A nanobody against an Arc-like domain protein, one side chain at a time

The target is an Arc-like DNA binding domain-containing protein from Chloroflexota, possibly just one domain of it: MALQTVTLRLPDLIYRQIERSARRMRRSVEDELVVVVSSALPTLEDLPADIVDDLAQLAYLTDAELWQAARSALSRRDSERMQALLLKRQCEELSTAEEREAKRLAYRSDRTMLVRAQAAVLLKDRGHDISSLRPTLAAA

The starting binder is a nanobody of 115 residues: EVQLVESGGGLVQTGDSLRLSCAASGSLFGINDMAWFRQAPGKQRELVARVDDDGITDYADFAKVRFTISRDTAKQTVYLQMSSLRPEDTAVYYCAVDRFNYDYWGQGTQVTVSS

Here is the predicted structure of the unmutated complex.
Amino acid sequence: MALQTVTLRLPDLIYRQIERSARRMRRSVEDELVVVVSSALPTLEDLPADIVDDLAQLAYLTDAELWQAARSALSRRDSERMQALLLKRQCEELSTAEEREAKRLAYRSDRTMLVRAQAAVLLKDRGHDISSLRPTLAAA
Amino acid sequence: EVQLVESGGGLVQTGDSLRLSCAASGSLFGINDMAWFRQAPGKQRELVARVDDDGITDYADFAKVRFTISRDTAKQTVYLQMSSLRPEDTAVYYCAVDRFNYDYWGQGTQVTVSS
Repeated sequence: MALQTVTLRLPDLIYRQIERSARRMRRSVEDELVVVVSSALPTLEDLPADIVDDLAQLAYLTDAELWQAARSALSRRDSERMQALLLKRQCEELSTAEEREAKRLAYRSDRTMLVRAQAAVLLKDRGHDISSLRPTLAAA
Repeated sequence: EVQLVESGGGLVQTGDSLRLSCAASGSLFGINDMAWFRQAPGKQRELVARVDDDGITDYADFAKVRFTISRDTAKQTVYLQMSSLRPEDTAVYYCAVDRFNYDYWGQGTQVTVSS
């Protein structure tokens, strides 16, 4: 069975994100990829080495480890802090330090999301039923 | 699997310093938080300090002044520098790591501070 990495030079996680966005935007995956990459915020264009390393290393995990990764999330502490900052911003201005904290937490959230999504894709490629992991975009 | 090896505990006197270390081995990918907990006889295990993979630290109130957590991310080794030790710091100190939101614990190392 051929892996999808051969047809695209992107990890499967990024491919699935683009696929969902392309459907929402009513254009091809290829066109959406170009749009997202070209107009993406610095996080996509400037993927840090640690995120690149994370995505590359997922392929070497056992199925059990991939299930752990696919179910991982931002820590409860970071998630609650990020939610608190976002709610505060709706009512007040954040301090400069709070804005930096919110950006750091958003980065950590994005990193976790990418790891989680790629782990799910790898599990699917290995023949697992991943329906328990992805309820929203596959609802159609 | 992550395996944790703790060292540095022992018997010391009030006012002494100790440095605990804990090395993670095995599968290191996915380790996020590394932490020290302690459990004194008859008490519940309590957080001493934690450090995430960005180097952000969090300390229990009793540890903020006297203890310093640090981490060598390349080796996934975490250290606890304890200064000005008091008899109430006597406890078993446990290393803990969070990997993909699953907690892994070391066997603990005894720290005993005599008067």

The site is mostly helical. On the target, Leu58, Leu61, Ala69 and Val115 offer nonpolar surface, Asp54, Glu65 and Asp78 carry negative charge, and Arg77, Arg104, Arg108 and Arg111 carry positive charge. The nanobody meets it with its three binding loops, CDR1, CDR2 and CDR3. Residues are numbered sequentially along each chain, with no antibody scheme. All structures and binding effects here are computed predictions, and none has been measured in a laboratory.

Trial 1. What happens when a charge in CDR3 is reversed? The change is arginine 99 to glutamate, and the arginine lies against the target's Glu65, forming a salt bridge. Result: The modelled interaction gets much weaker, and the binder has no reliable placement. An attraction to Glu65 has probably become a repulsion.

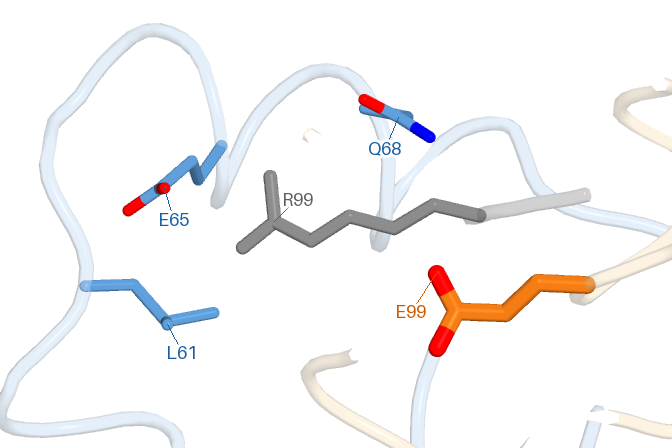
Arginine 99 to glutamate near the target's Leu61, Glu65 and Gln68, with the old side chain gray, the new one orange and target residues blue, as in every close-up. The close-ups each come from a single predicted structure, whose polar contacts are dashed; only those that persist from model to model count as bonds in the text.

Trial 2. What does one added hydroxyl do? The change is phenylalanine 100 to tyrosine, in CDR3, where the ring rests on the target's Leu61, Gln68, Ala69 and Ser72. Result: The variant comes out far behind in the prediction, with its position on the target uncertain. The hydroxyl may be crowded, or buried without a hydrogen-bond partner.

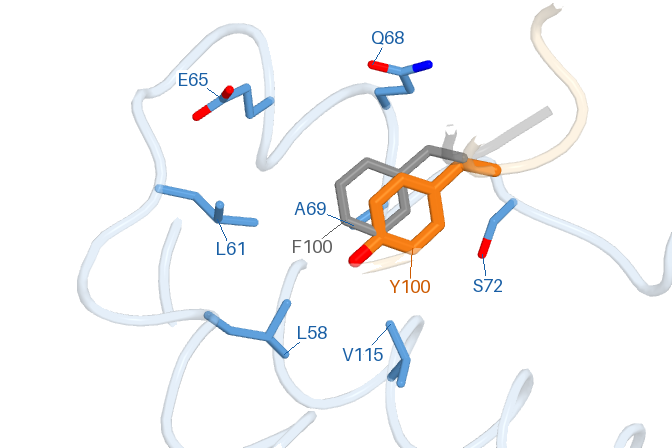
Phenylalanine 100 to tyrosine among the target's Leu61, Gln68, Ala69 and Ser72.

Trial 3. Which charge suits a position with neighbours of both signs? The change is aspartate 52 to arginine, in CDR2. The aspartate forms salt bridges with the target's Arg104 and Arg108 but also lies near its Asp78. Result: A much weaker modelled interaction follows, with no dependable arrangement of the two chains. Placing a long, positive side chain beside those arginines likely costs more than any relief near Asp78.

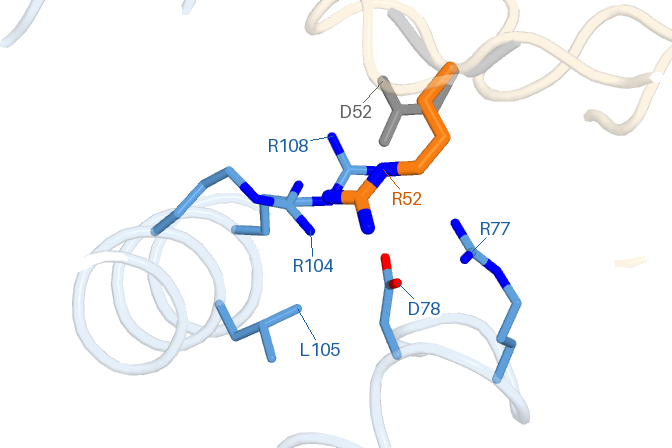
Aspartate 52 to arginine, laid onto the earlier design's pose, with the target's Asp78, Arg104 and Arg108.

Trial 4. How does a neutral polar group compare with a charged one? The change is arginine 99 to asparagine, again at the salt bridge to the target's Glu65. Result: This design falls far behind in the prediction and finds no settled position. Asparagine brings no repulsion, so losing the arginine's charge and reach seems to be costly in itself.

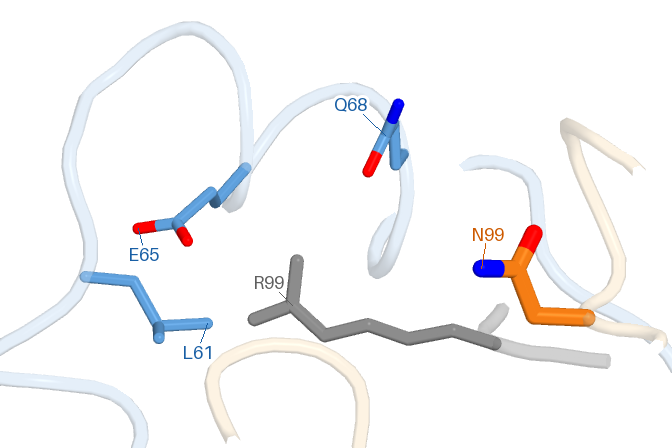
Arginine 99 to asparagine, laid onto the earlier design's pose, near the target's Glu65.

Trial 5. Ring or amide against a glutamine? The change is tyrosine 102 to glutamine, in CDR3, where the tyrosine leans on the target's Gln68. Result: The modelled interaction gets stronger, and the change is carried forward in the best design so far. The binder's Gln102 leans on Gln68 too, so the contacts do not explain the gain. A slimmer, flexible side chain may simply fit this polar spot more easily.

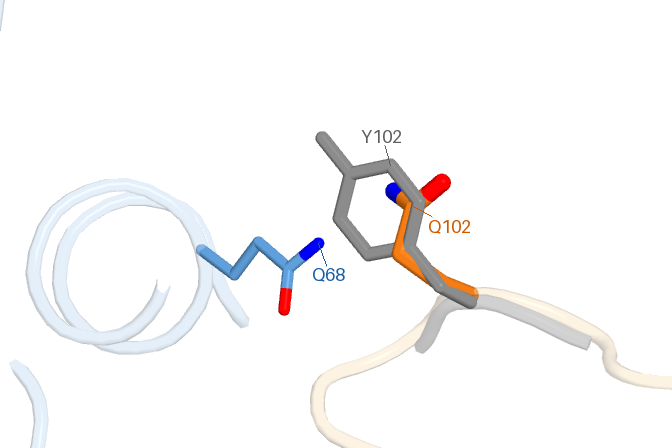
Tyrosine 102 to glutamine beside the target's Gln68.

Trial 6. Can an aromatic side chain stand in for arginine? The change is arginine 99 to tyrosine, replacing the residue that pairs with the target's Glu65. Result: Against the best design so far, it comes out far behind in the prediction, and no trustworthy complex emerges. Tyrosine has bulk and can donate a hydrogen bond, but like glutamate and asparagine it lacks positive charge, the likely requirement here.

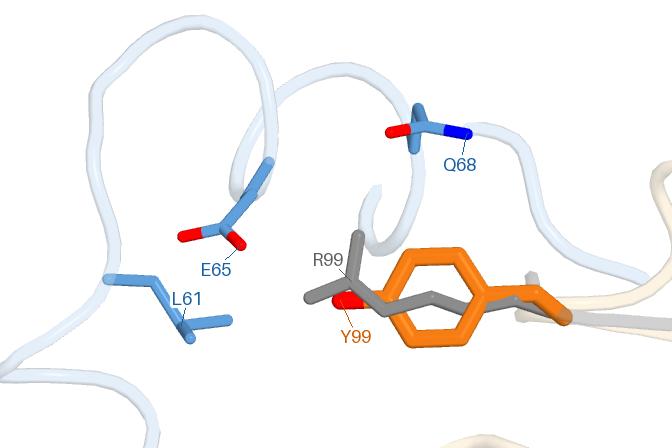
Arginine 99 to tyrosine near the target's Leu61, Glu65 and Gln68.

Trial 7. What does a small polar residue do in place of a CDR1 ring? The change is phenylalanine 29 to serine, and the ring lies across the target's Asp54, Gln57, Leu58 and Leu61. Result: The modelled interaction gets much weaker, leaving the binder's placement in doubt. Serine is presumably too small and polar to cover the leucines.

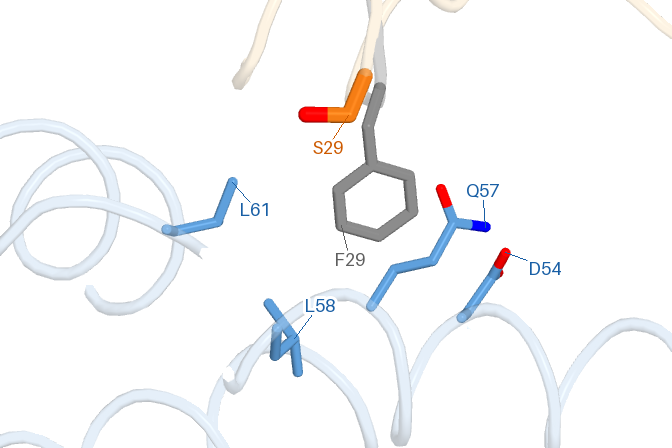
Phenylalanine 29 to serine, laid onto the earlier design's pose, with the target's Asp54, Gln57, Leu58 and Leu61.

Trial 8. How does the exchange from trial 5 fare two positions along? The change is tyrosine 104 to glutamine, in CDR3, where the tyrosine only grazes the target's Gln68. Result: The prediction puts the variant far behind and cannot place it reliably. So light a contact hardly explains this, and the ring may instead support the shape of CDR3.

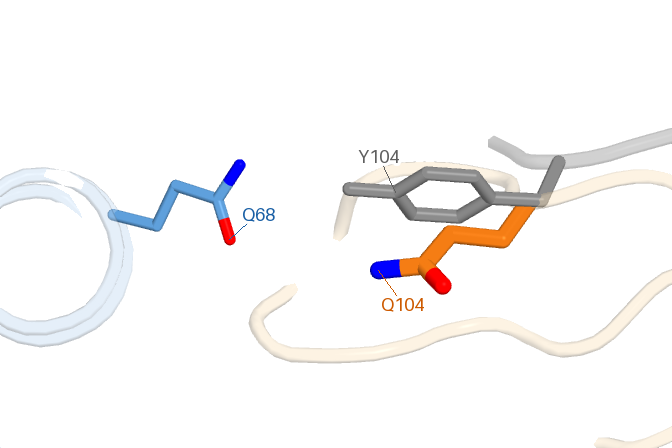
Tyrosine 104 to glutamine near the target's Gln68.

Trial 9. What about a shorter amide there? The change is tyrosine 104 to asparagine, at the same glancing contact with the target's Gln68. Result: Again the modelled interaction is much weaker. The binder's Asn104 makes no lasting contact with the target, its Gln102 gains a hydrogen bond to Gln68, and its Asn101 no longer rests on the target's Ser72. These shifts fit the idea that the ring organizes the loop in a way neither amide can.

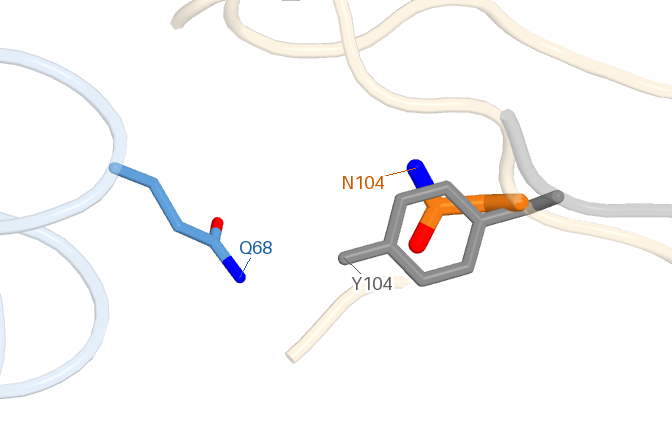
Tyrosine 104 to asparagine near the target's Gln68.

Trial 10. How does a flexible polar chain do on a partly nonpolar patch? The change is phenylalanine 100 to glutamine, replacing the ring on the target's Leu61, Gln68, Ala69 and Ser72. Result: The design lands far behind in the prediction, without a convincing position on the target. Together with the tyrosine variant, this suggests that the patch tolerates polar groups poorly.

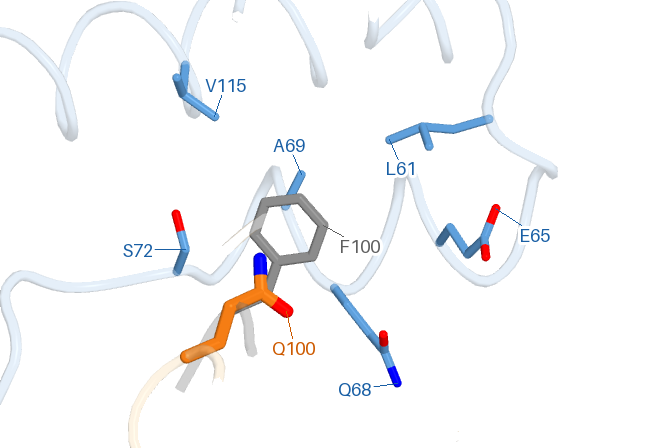
Phenylalanine 100 to glutamine among the target's Leu61, Gln68, Ala69 and Ser72.

Trial 11. What comes of trading an amide for a branched hydrocarbon? The change is asparagine 101 to isoleucine, in CDR3. The asparagine touches the target's Ser72 and hydrogen bonds to the backbone of its Ala73. Result: The modelled interaction gets much weaker, and how the chains meet becomes unclear. Isoleucine's side chain cannot hydrogen bond, which probably leaves that backbone group without a partner.

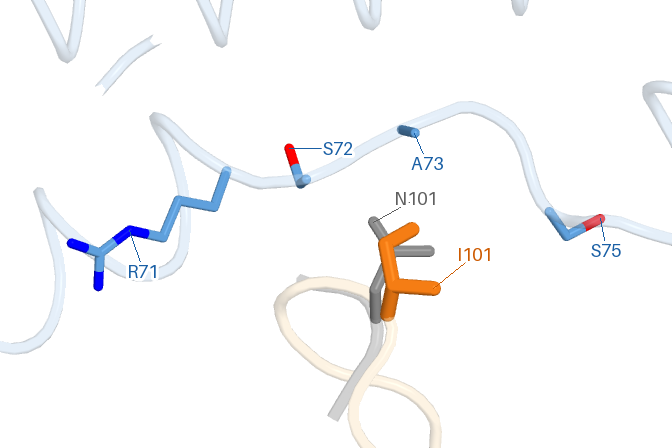
Asparagine 101 to isoleucine, laid onto the earlier design's pose, with the target's Ser72 and Ala73.

Trial 12. How does an aliphatic side chain compare with an aromatic one? The change is phenylalanine 100 to leucine, once more at the ring's contact with the target's Leu61, Gln68, Ala69 and Ser72. Result: Leucine comes out behind in the prediction, though by less than tyrosine or glutamine. It keeps Gln68 and Ala69 but loses Leu61 and Ser72. Being nonpolar seems to go part of the way, with the ring's breadth needed to span the patch.

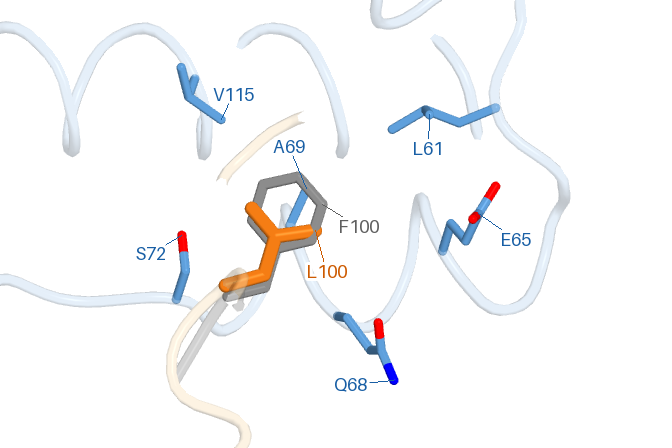
Phenylalanine 100 to leucine among the target's Leu61, Gln68, Ala69 and Ser72.

Trial 13. What happens when a hydroxyl in CDR1 gives way to a nonpolar group? The change is serine 27 to isoleucine, and the serine hydrogen bonds to the target's Glu65. Result: The modelled interaction gets stronger, so this change joins Gln102 in the best design so far. The binder's Ile27 now rests on the target's Gln57. The backbones of binder Glu1 and Gly30 gain hydrogen bonds to target Glu65 and Asp54 respectively, and binder Ile31 settles against target Arg108. Meanwhile, binder Asn32 loses its hydrogen bond to Arg108, and binder Arg99 lies less snugly on Glu65 while keeping the salt bridge. The gain may come from this reseating of CDR1 as much as from the isoleucine's own contact.

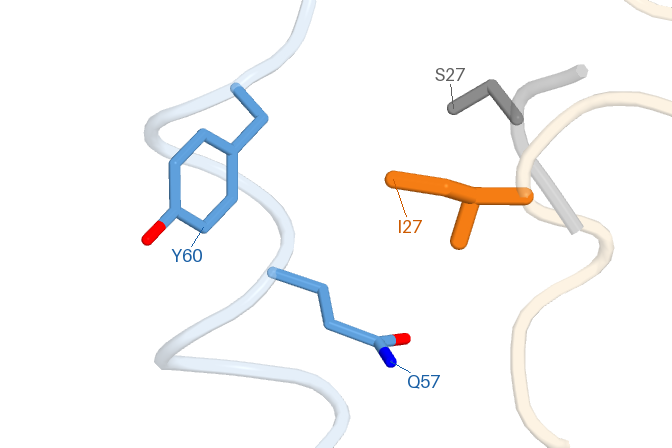
Serine 27 to isoleucine, with the old binder laid onto the new pose, near the target's Gln57 and Tyr60.

Trial 14. What does a large side chain do where there is none? The change is glycine 30 to phenylalanine, in CDR1, where the glycine's backbone hydrogen bonds to the target's Asp54. Result: The variant trails far behind in the prediction and has no reliable placement. Glycine probably allows a close approach, or a backbone shape, that the ring prevents.

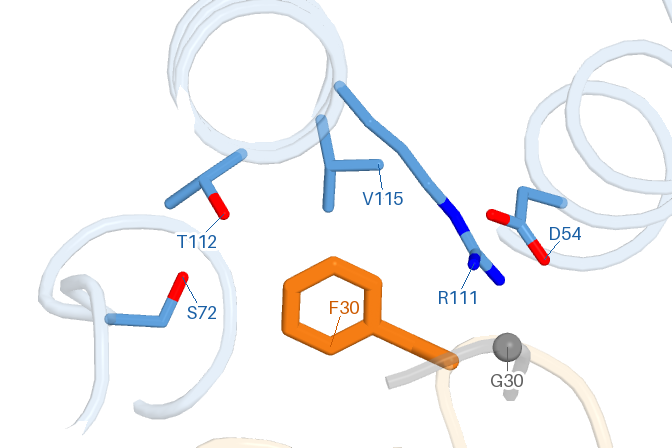
Glycine 30 to phenylalanine near the target's Asp54, Arg111, Thr112 and Val115.

Trial 15. What if the charge stays and the length grows? The change is aspartate 33 to glutamate, in CDR1, where the aspartate forms a salt bridge with the target's Arg77. Result: The modelled interaction gets much weaker. The binder's Glu33 holds no consistent contact with the target, its Ile27 leaves Gln57, and its Gly30 loses the bond to the target's Asp54. Binder Asn101 gains contact with target Ala73, and binder Glu1 moves away from the like charge of Glu65, but these do not compensate. The extra carbon appears to misplace the charge and unsettle CDR1.

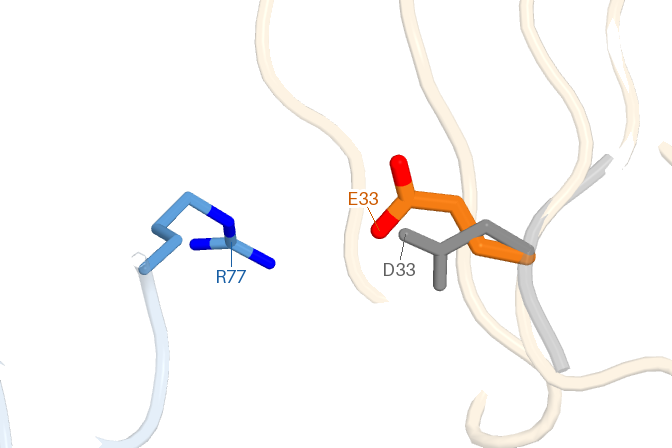
Aspartate 33 to glutamate beside the target's Arg77.

Trial 16. How does a nonpolar residue of similar shape compare with an acid? The change is aspartate 54 to leucine, in the binder's CDR2, where the aspartate forms salt bridges with the target's Arg104 and Arg108. Result: Leucine finishes far behind in the prediction, with the binder's position unresolved. It could touch the arginines' carbon chains but cannot balance their charge, which is the likely cost.

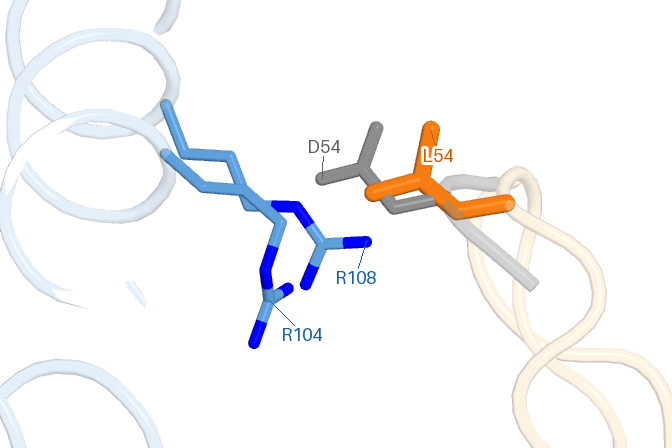
Binder aspartate 54 to leucine beside the target's Arg104 and Arg108.

Trial 17. How does the change from trial 7 behave with Ile27 nearby? It is phenylalanine 29 to serine, and the ring still covers the target's Asp54, Gln57, Leu58 and Leu61. Result: The modelled interaction again gets much weaker, although this time the binder can be placed. Its Ser29 touches only the target's Gln57, with a backbone hydrogen bond there. Binder Ile27 picks up target Tyr60 and Leu61, and binder Asp53 gains a salt bridge to target Arg111. However, binder Gly30 loses its bond to target Asp54, and binder Ile31 comes off Arg108 and Arg111. The neighbours apparently cannot replace the ring's broad nonpolar cover.

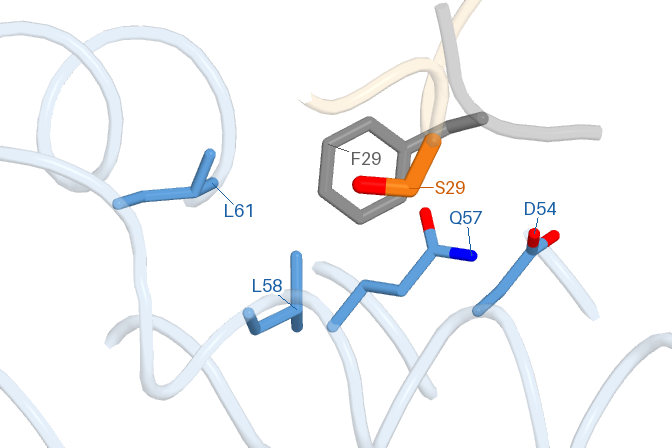
Phenylalanine 29 to serine with the target's Asp54, Gln57, Leu58 and Leu61.

Trial 18. Acid or aromatic ring beside an arginine? The change is aspartate 53 to tyrosine, in CDR2, where the aspartate forms a salt bridge with the target's Arg108. Result: The design comes out far behind in the prediction. The binder's Tyr53 just brushes the target's Arg111, and its Ile31 loses contact with Arg108. Rings can stack on arginine, but here the charge pair seems to be worth more.

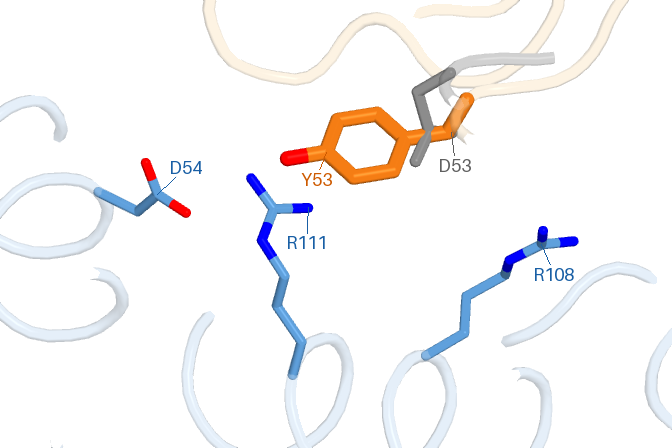
Aspartate 53 to tyrosine near the target's Asp54, Arg108 and Arg111.

The best design overall, from trial 13, combines tyrosine 102 to glutamine with serine 27 to isoleucine: EVQLVESGGGLVQTGDSLRLSCAASGILFGINDMAWFRQAPGKQRELVARVDDDGITDYADFAKVRFTISRDTAKQTVYLQMSSLRPEDTAVYYCAVDRFNQDYWGQGTQVTVSS

It comes out far ahead of the starting nanobody in the prediction, though its modelled interface is only moderately certain.

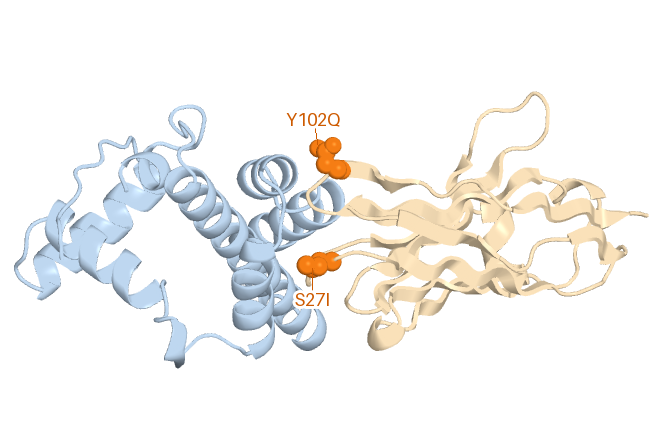
The whole final complex, with the target pale blue, the binder pale orange and the side chains that differ from the start as orange spheres.

What does this target want from a binder? The predictions favor phenylalanines at binder positions 29 and 100, covering the nonpolar surface around the target's Leu58, Leu61 and Ala69. They also favor matched charges: binder Arg99 facing Glu65, binder Asp33 facing Arg77, and binder Asp53 and Asp54 facing the arginine patch around Arg108.

Around these, the predictions prefer binder Gly30 for a close backbone approach, Asn101 for its hydrogen bond to the target's backbone, and Tyr104, which may brace CDR3 and in the final model hydrogen bonds to the target's Gln68. Nonpolar isoleucine suits position 27, and polar glutamine suits position 102. The predictions argue against polar or smaller replacements for either phenylalanine, arginine at position 52, bulk at position 30, a longer acid at position 33, and giving up the charge at position 53, 54 or 99.